The target offers a binder an awkward mixture. One of its helices shows a stripe of leucines with a proline among them, and nearby strands add two valines, so part of the site is greasy. Around that stripe sit lysines, glutamates, a glutamine and an asparagine, which lose water when covered and want something in return. The problem is to bury the greasy part well while keeping the charges matched.

The target is a muconolactone isomerase domain-containing protein from Bacteroidota, and the sequence shown may be one domain of it. The structures here are computed models, and each change in binding is likewise a forecast, not a measurement.

Target sequence: MKRIFVDISSDLNRVNNLQELLPKQLEAANVMKEQGVLEHVFVKSGGTGAVLIFKDVEEHTVKELVATLPLAPYFGTIAVNLVEKSF

Starting binder, the first parent sequence: MEEEAERYLRELRLYLEKAREYGMKDIERLIRFLMRMVEKARASGDEEEWEWAVSIVRFAMQFIRNRLREKAEQQ

Co-folded model of the target and the binder:
């Protein structure tokens, strides 16, 4: 089954208004889950980033969705790959 | 699931009271959002929906506890 694998690097420790942005980030992620397009979120240790797994959505749309996230201005490297779930 | 949900809701209510006492409006909004997520996932009866909700709630509660501790230390 096809998935879009998104690997985000960031340093959330440097976000001065994280108290304001984190709630909005979690709400936005939950909306994407309810829409059926965001399957998994993994948070990297030490606030260094996240891995998002999208399904039933094109890569182009995933890039747009990621850009809408409240924390997106603080993302560093964003890698987006189409992958196949082998098992 | 029912007992676990009640534990999360009870703990979130305690955090909400603290956040209100400190005037932390963004934290209050997050807590209410998390409570709604727990209630919705419990009502759904869907294990995948429950696991999604729990993962967010556990992460967010750690964040909330840290912010409440920092605020208390400013007193």
């Amino acid at each position: 089954m096809k998935r879009i694998f998104v690997d985000i690097s960031s340093d959330l420790n440097r976000v001065n208004n994280l108290q304001e942005l984190l709630p909005k980030q979690l709400e936005a992620a939950n909306v994407m889950k309810e829409q059926g397009v965001l399957e998994h979120v993994f948070v990297k240790s030490g606030g260094t980033g996240a891995v998002l797994i999208f399904k039933d959505v094109e890569e182009h749309t995933v890039k747009e969705l990621v850009a809408t996230l409240p924390l997106a201005p603080y993302f560093g490297t964003i890698a987006v790959n189409l992958v196949e779930k082998s098992f | 699931m029912e007992e676990e949900a009640e534990r999360y809701l009870r703990e979130l209510r305690l955090y909400l009271e603290k956040a209100r006492e400190y005037g932390m409006k963004d934290i209050e909004r997050l807590i209410r959002f998390l409570m709604r997520m727990v209630e919705k996932a419990r009502a759904s009866g869907d294990e995948e929906e429950w696991e999604w909700a729990v993962s967010i709630v556990r992460f967010a509660m750690q964040f909330i506890r840290n912010r409440l501790r920092e605020k208390a230390e400013q007193q």

The binder is a 75-residue helical miniprotein. Its helices 2 and 3 face the target. In the starting model, Phe33, Phe59, Phe63 and Trp52 cover much of the greasy surface, while Arg29, Lys40 and Glu49 form salt bridges with target Glu27, Glu34 and Lys33.

## Mutant 1: positions 40, 59 and 63

Is the triple swap of leucine in place of Lys40, tyrosine in place of Phe59 and lysine in place of Phe63 a gain-of-affinity substitution? In the parent sequence, Lys40 on helix 2 pairs with target Glu34. On helix 3, Phe59 lies against target Leu22 and Val43, and Phe63 against Leu18, Gln19 and Leu22.

Prediction: No, it reduces affinity. The model gives no trustworthy placement, so new contacts can't be read. A likely reason is that the swaps give up a charge pair and put polar groups where the target is greasy; their separate shares are unknown. The parent sequence stays.

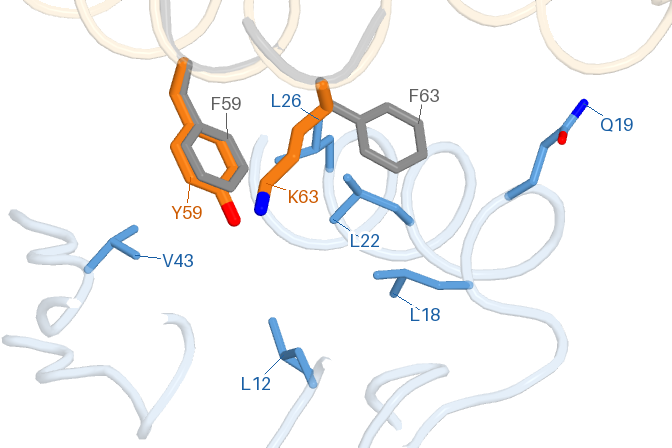
Tyrosine in place of Phe59 and lysine in place of Phe63, with the old side chains in gray, the new ones in orange and target residues, including Leu18, Leu22 and Val43, in blue. Throughout, dashed lines are the polar contacts of just the one model drawn; some don't hold up in repeat predictions, and the text doesn't count them.

## Mutant 2: positions 24, 59 and 67

Would arginine in place of Met24, isoleucine in place of Phe59 and alanine in place of Arg67 be considered an affinity-maturing change? Met24, in a loop, only grazes target Gln19. Phe59 covers Leu22 and Val43, and Arg67, late in helix 3, lightly meets Leu18 and Gln19.

Prediction: No, the trio erodes affinity. Again the binder can't be placed reliably. Isoleucine is greasy but smaller than phenylalanine and not aromatic, so poorer cover of Leu22 and Val43 may contribute, though the three swaps can't be separated. The parent sequence is kept.

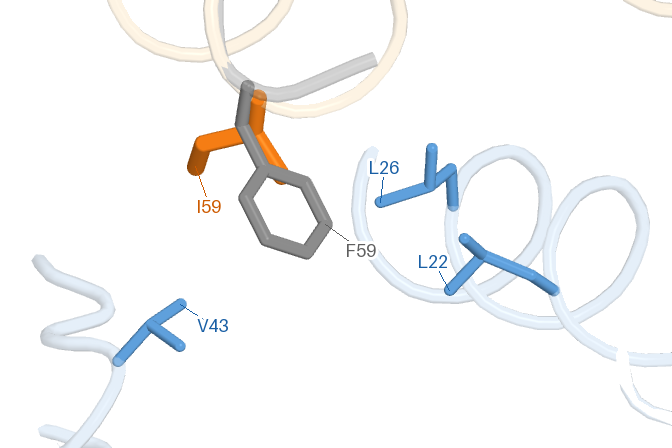
Isoleucine in place of Phe59, shown with target Leu22, Leu26 and Val43.

## Mutant 3: position 52

Does lysine in place of Trp52 make the binder stick better to the target? Trp52, on helix 3, hydrogen-bonds to target Asn30 and rests on Lys33, Leu38, His40 and Val41.

Prediction: No, it makes binding worse. No dependable pose emerges. This swap stands alone, so the loss belongs to it. Lysine lacks the broad aromatic surface of tryptophan, and its positive charge probably sits badly near target Lys33. The parent sequence is unchanged.

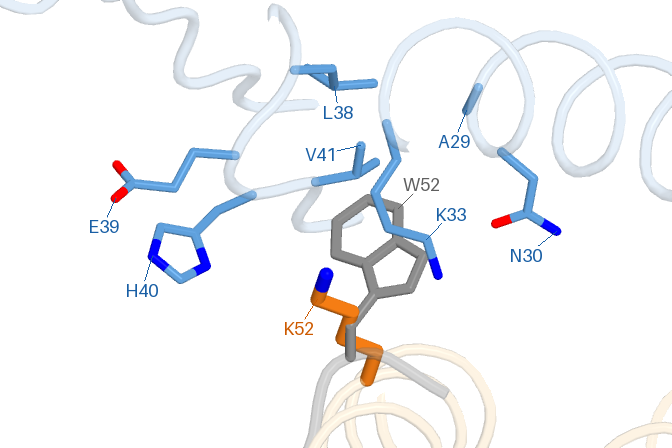
Lysine in place of Trp52, shown among target residues including Asn30, Lys33, Leu38 and Val41.

## Mutant 4: position 30

Does isoleucine in place of Leu30 reduce the binder's affinity for the target? Leu30, on helix 2, lies against target Pro23.

Prediction: Yes, affinity seems to decrease. The model no longer settles on a credible pose. The two side chains are equally greasy and have the same number of atoms, so the likely difference is shape: isoleucine branches closer to the backbone. The parent sequence carries on as before.

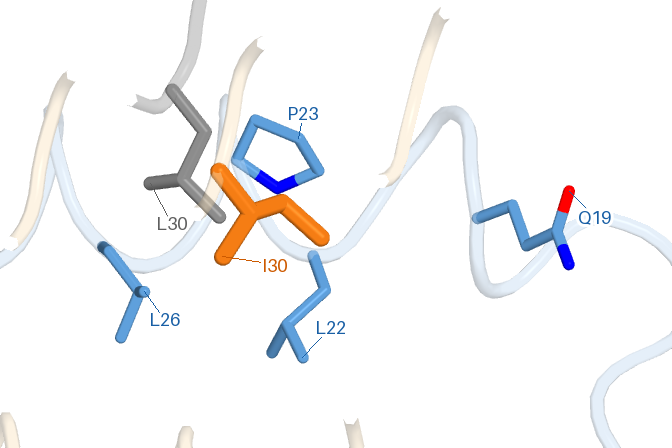
Isoleucine in place of Leu30, shown with target Gln19, Leu22, Pro23 and Leu26.

## Mutant 5: position 33

Is histidine in place of Phe33 a gain-of-affinity substitution? Phe33, on helix 2, touches target Leu26, Glu27 and Asn30.

Prediction: No, this mutant is expected to bind less tightly. Its contacts can't be read with any confidence. Histidine keeps an aromatic ring but is smaller and more polar, which probably suits Leu26 less well. The parent sequence still stands.

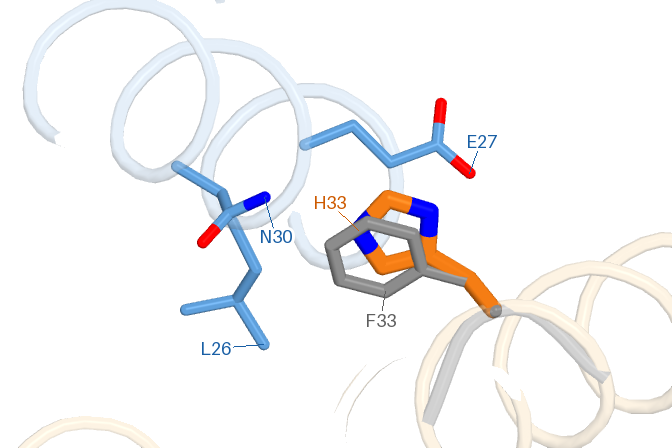
Histidine in place of Phe33, shown with target Leu26, Glu27 and Asn30.

## Mutant 6: positions 24 and 63

Would serine in place of Met24 together with leucine in place of Phe63 be considered an affinity-maturing change? Met24 makes only slight contact with target Gln19, whereas Phe63 covers Leu18, Gln19 and Leu22.

Prediction: No, the pair lowers affinity. The complex isn't placed convincingly. Both swaps shrink a greasy side chain, so lost cover is a plausible cause, but this mutant can't say which matters more. The parent sequence remains the starting one.

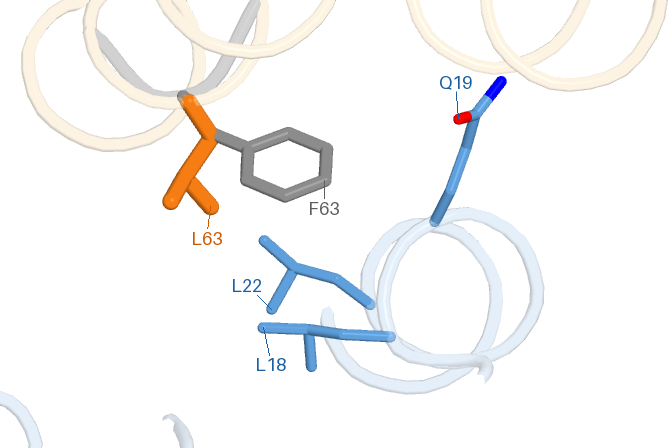
Leucine in place of Phe63, shown with target Leu18, Gln19 and Leu22.

## Mutant 7: position 33

Does methionine in place of Phe33 make the binder stick better to the target? As before, Phe33 touches target Leu26, Glu27 and Asn30.

Prediction: Yes, it improves binding, and by a wide margin. Met33 touches Leu26 and Glu27 but not Asn30. Elsewhere Arg29 now lies against Glu27, and Glu48 takes over from Glu49 as the salt-bridge partner of Lys33. Methionine is greasy and flexible, which may let it settle on Leu26, though the contacts don't account for so large a gain. Met33 joins the parent sequence.

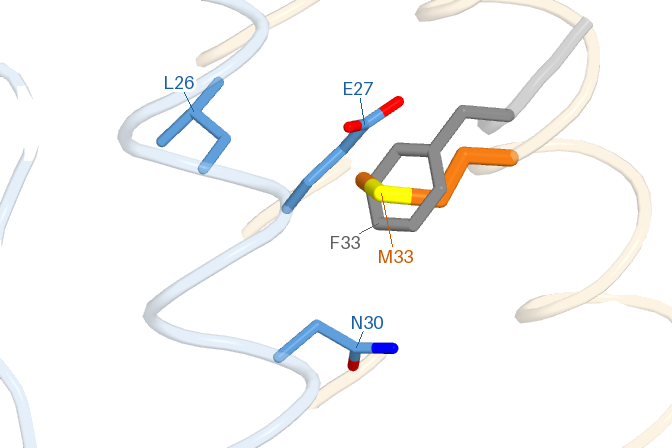
Methionine in place of Phe33, shown with target Leu26, Glu27 and Asn30.

## Mutant 8: positions 59 and 67

Does the double swap of leucine in place of Phe59 and lysine in place of Arg67 reduce the binder's affinity for the target? In the updated parent sequence, Phe59 rests on target Leu22, Leu26 and Val43, and Arg67 on Gln19.

Prediction: Yes, affinity seems to fall sharply. No reliable pose survives. Lysine keeps the positive charge at 67, so the loss of the ring at 59 is the more obvious suspect, but the pair was not split. The parent sequence, with Met33, holds.

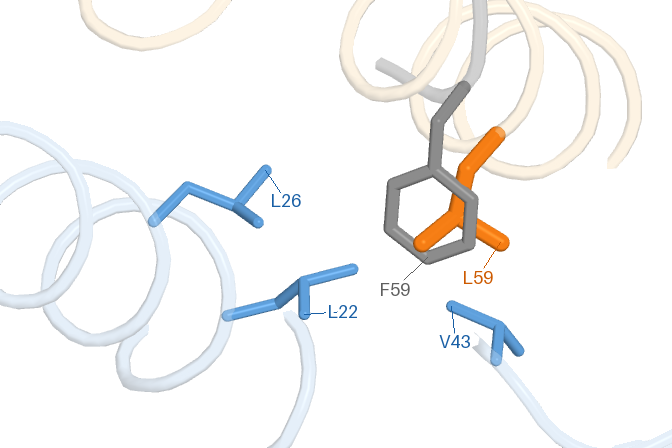
Leucine in place of Phe59, shown with target Leu22, Leu26 and Val43.

## Mutant 9: position 48

Is arginine in place of Glu48 a gain-of-affinity substitution? Glu48, near the start of helix 3, forms a salt bridge with target Lys33.

Prediction: No, it reduces affinity greatly. Arg48 has no lasting contact with the target. Glu49 picks up the bridge to Lys33 and Asp26 reaches Gln19, but Arg29 no longer lies against Glu27. The swap puts a positive charge near a target lysine, and repulsion is the likely cost. The parent sequence keeps Glu48.

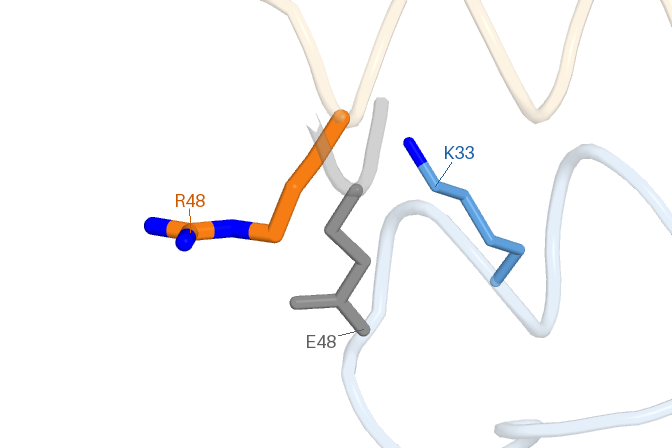
Arginine in place of Glu48, shown with target Lys33.

## Mutant 10: positions 26 and 49

Would histidine in place of Asp26 plus aspartate in place of Glu49 be considered an affinity-maturing change? Asp26, at the start of helix 2, sits against target Glu20. Glu49 has no steady contact in this parent sequence.

Prediction: Yes, the pair matures affinity. His26 still meets Glu20, Asp49 still touches nothing steadily, and Glu48 now also lies along Lys33. Removing a negative charge from beside a target glutamate is a reasonable explanation, though the swaps came together. Both enter the parent sequence.

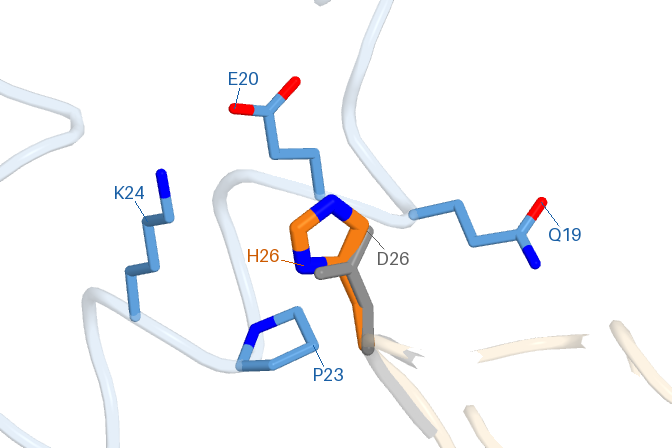
Histidine in place of Asp26, shown with target Gln19, Glu20, Pro23 and Lys24.

## Mutant 11: position 56

Does methionine in place of Ile56 make the binder stick better to the target? Ile56, on helix 3, touches target Leu26.

Prediction: Yes, binding is expected to improve. Met56 keeps the contact with Leu26, while His26 gains Pro23 and Met33 gains Asn30. A longer, more flexible greasy side chain probably suits this spot. Met56 is carried forward.

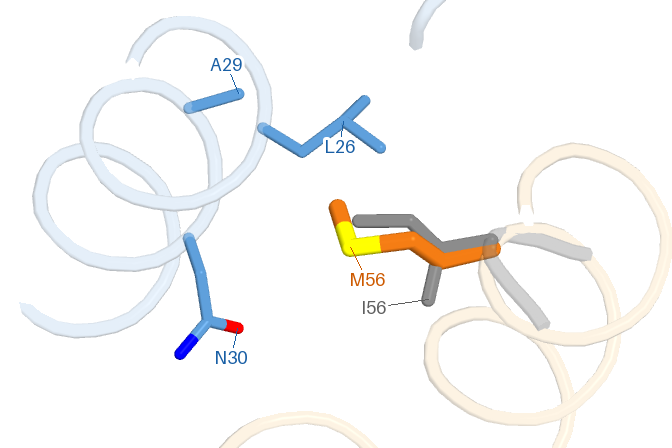
Methionine in place of Ile56, shown with target Leu26, Ala29 and Asn30.

## Mutant 12: positions 30 and 60

Does valine in place of Leu30 with leucine in place of Ala60 reduce the binder's affinity for the target? Leu30 now covers target Pro23 and Leu26, and Ala60, on helix 3, just reaches Leu26.

Prediction: Yes, affinity appears to drop a long way. The pose can't be trusted. Valine is shorter than leucine and leucine bulkier than alanine, so the fit around Leu26 may suffer from either swap or both. The parent sequence doesn't change.

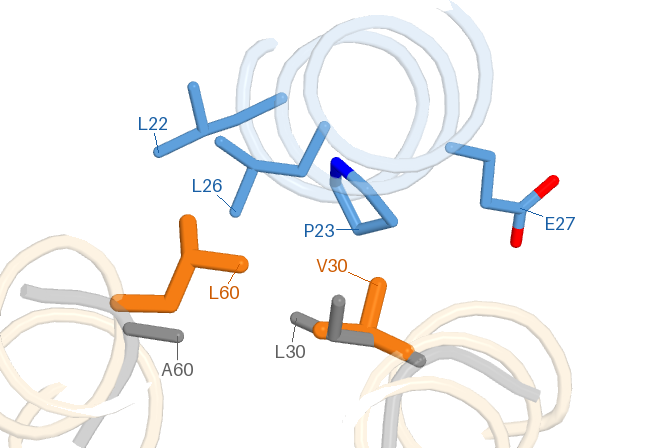
Valine in place of Leu30 and leucine in place of Ala60, shown with target Leu22, Pro23, Leu26 and Glu27.

## Mutant 13: position 30

Is methionine in place of Leu30 a gain-of-affinity substitution? Leu30 lies on target Pro23 and Leu26.

Prediction: No, it weakens affinity. Met30 touches Pro23, Leu26 and also Leu22, and Lys40 pairs with Glu34. Against that, His26 and Phe63 both leave Pro23, and Met33 leaves Asn30. The extra reach of methionine may come at its neighbors' expense. Leu30 stays in the parent sequence.

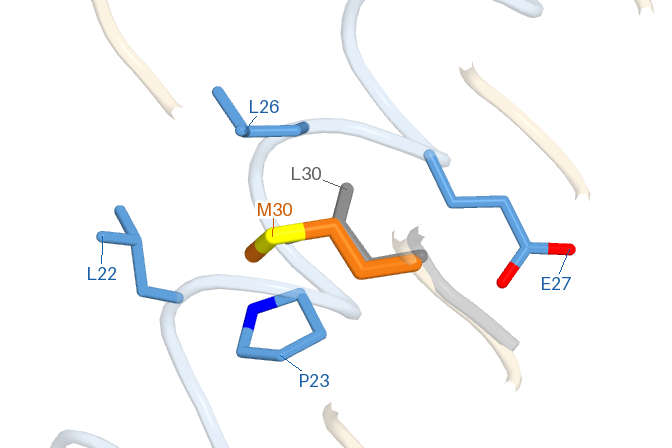
Methionine in place of Leu30, shown with target Leu22, Pro23, Leu26 and Glu27.

## Mutant 14: positions 10, 33 and 37

Would glutamate in place of Arg10, phenylalanine in place of Met33 and valine in place of Met37 be considered an affinity-maturing change? Arg10, on helix 1, has no steady target contact. Met33 touches target Leu26, Glu27 and Asn30, and Met37 touches Asn30.

Prediction: Yes, the trio raises affinity. Phe33 meets the same three residues, while Val37 only skims Asn30. His26 trades Pro23 for Gln19, Arg29 moves against Lys24 despite the like charge, Leu30 lets go of Leu26 and Glu48 of Lys33. These contacts don't explain the gain, and no single swap can claim it. All three are carried forward.

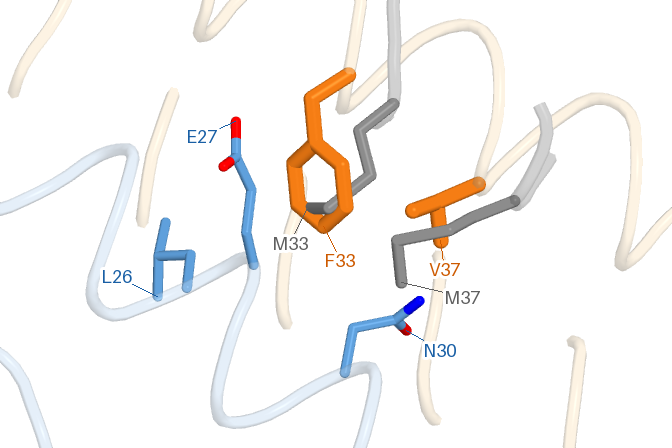
Phenylalanine in place of Met33 and valine in place of Met37, shown with target Leu26, Glu27 and Asn30.

## Mutant 15: position 63

Does leucine in place of Phe63, this time alone, make the binder stick better to the target? Phe63 rests on target Leu18, Gln19 and Leu22.

Prediction: No, it makes binding much worse. The whole pose shifts. Leu63 touches Leu12 and Leu18, Leu30 reaches Gln19 and Leu22, and Phe33 reaches Pro23, while His26 loses Glu20 and Ile27 loses Gln19. Leucine is greasy too, so the size and aromatic face of phenylalanine probably matter here. The parent sequence retains Phe63.

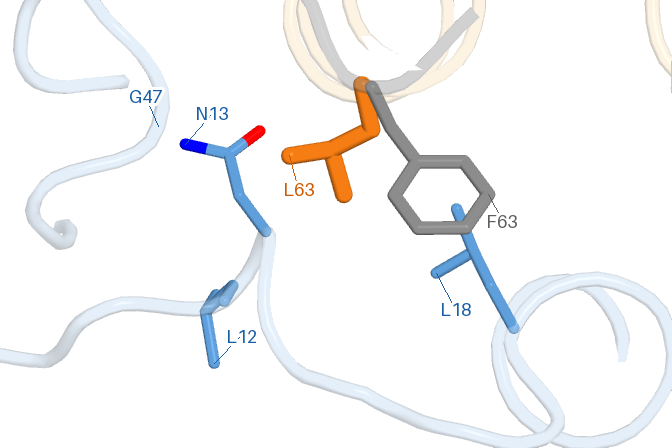
Leucine in place of Phe63, shown with target Leu12, Asn13, Leu18 and Gly47.

## Mutant 16: positions 26 and 40

Does valine in place of His26 combined with threonine in place of Lys40 reduce the binder's affinity for the target? His26 touches target Gln19 and Glu20, and Lys40 forms a salt bridge with Glu34.

Prediction: Yes, affinity seems to decrease. Val26 meets Glu20 and Pro23, but Thr40 has no steady contact. Arg67 gains Gln19, Ile27 loses it, and Arg29 leaves Lys24. Uncharged threonine can't replace the salt bridge, a likely part of the cost, though valine may share the blame. Neither swap is kept.

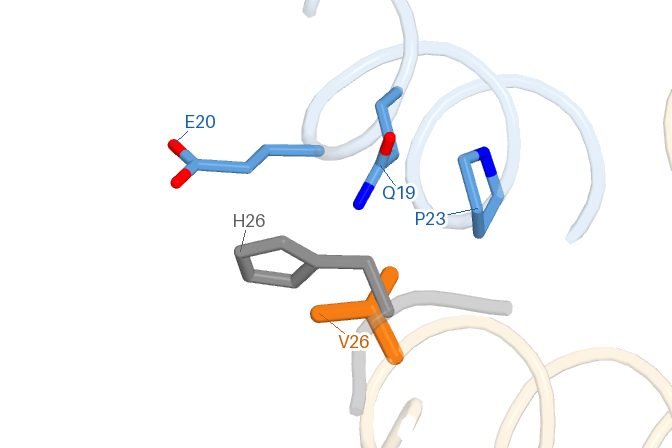
Valine in place of His26, shown with target Gln19, Glu20 and Pro23.

## Mutant 17: positions 33 and 63

Is tyrosine in place of Phe33 with serine in place of Phe63 a gain-of-affinity substitution? Phe33 touches target Leu26, Glu27 and Asn30; Phe63 covers Leu18, Gln19 and Leu22.

Prediction: No, a large loss of affinity is expected. The new contacts are too uncertain to describe. Small, polar serine leaves the leucines poorly covered, a probable cause, while the effect of tyrosine stays hidden. The parent sequence is untouched.

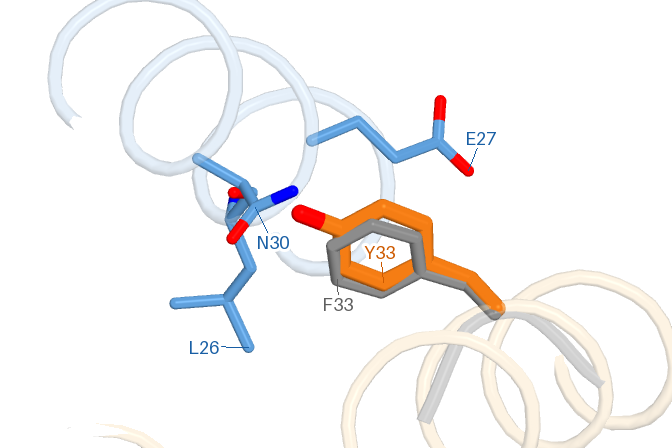
Tyrosine in place of Phe33, shown with target Leu26, Glu27 and Asn30.

## Mutant 18: positions 40 and 63

Would glutamate in place of Lys40 and asparagine in place of Phe63 be considered an affinity-maturing change? Lys40 pairs with target Glu34, and Phe63 lies on Leu18, Gln19 and Leu22.

Prediction: No, the pair erodes affinity severely. No pose can be relied on. Glutamate would set like charges together at Glu34, and asparagine is polar where the target is greasy; either could hurt. The parent sequence remains that of mutant 14.

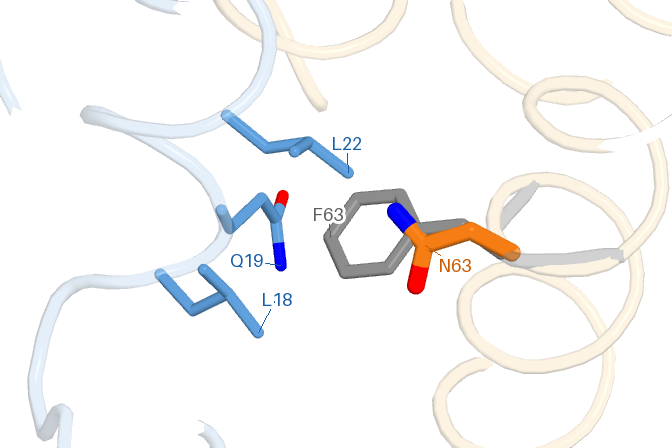
Asparagine in place of Phe63, shown with target Leu18, Gln19 and Leu22.

## What this target wants

The best predicted binder is therefore the mutant 14 sequence. It differs from the start by Glu10, His26, Val37, Asp49 and Met56, with phenylalanine back at 33, and is predicted to bind far better than the start.

Final binder: MEEEAERYLEELRLYLEKAREYGMKHIERLIRFLMRVVEKARASGDEEDWEWAVSMVRFAMQFIRNRLREKAEQQ

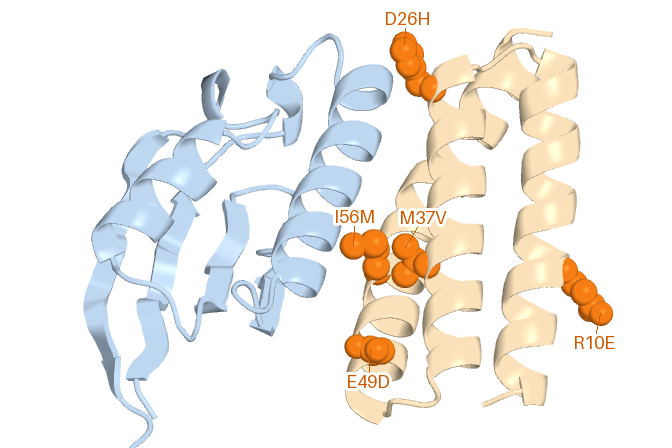
The whole final complex, with the target in pale blue, the binder in pale orange and the side chains that differ from the start as orange spheres.

The predictions favor a large aromatic side chain at 63, over target Leu18 and Leu22: leucine fails there alone, and every polar replacement fails in company. Phenylalanine also looks best at 59, against Leu22, Leu26 and Val43, though its replacements were never tried alone. Trp52 should stay, at least in preference to lysine.

Position 30 favors leucine itself. Isoleucine and methionine each lose alone, and valine loses alongside another swap, so greasiness isn't enough. Position 56 prefers methionine to isoleucine on Leu26. Position 33 depends on its surroundings: methionine beats phenylalanine early, phenylalanine returns within a winning trio, and histidine loses.

For charge, keep an acid at 48 near target Lys33 and avoid arginine there. Lysine at 40, facing Glu34, looks worth keeping, though it was only replaced along with other residues. Histidine at 26 seems to suit Glu20 better than aspartate, with the same caution. Above all, avoid polar side chains over the leucine stripe and like charges beside the target's lysines and glutamates.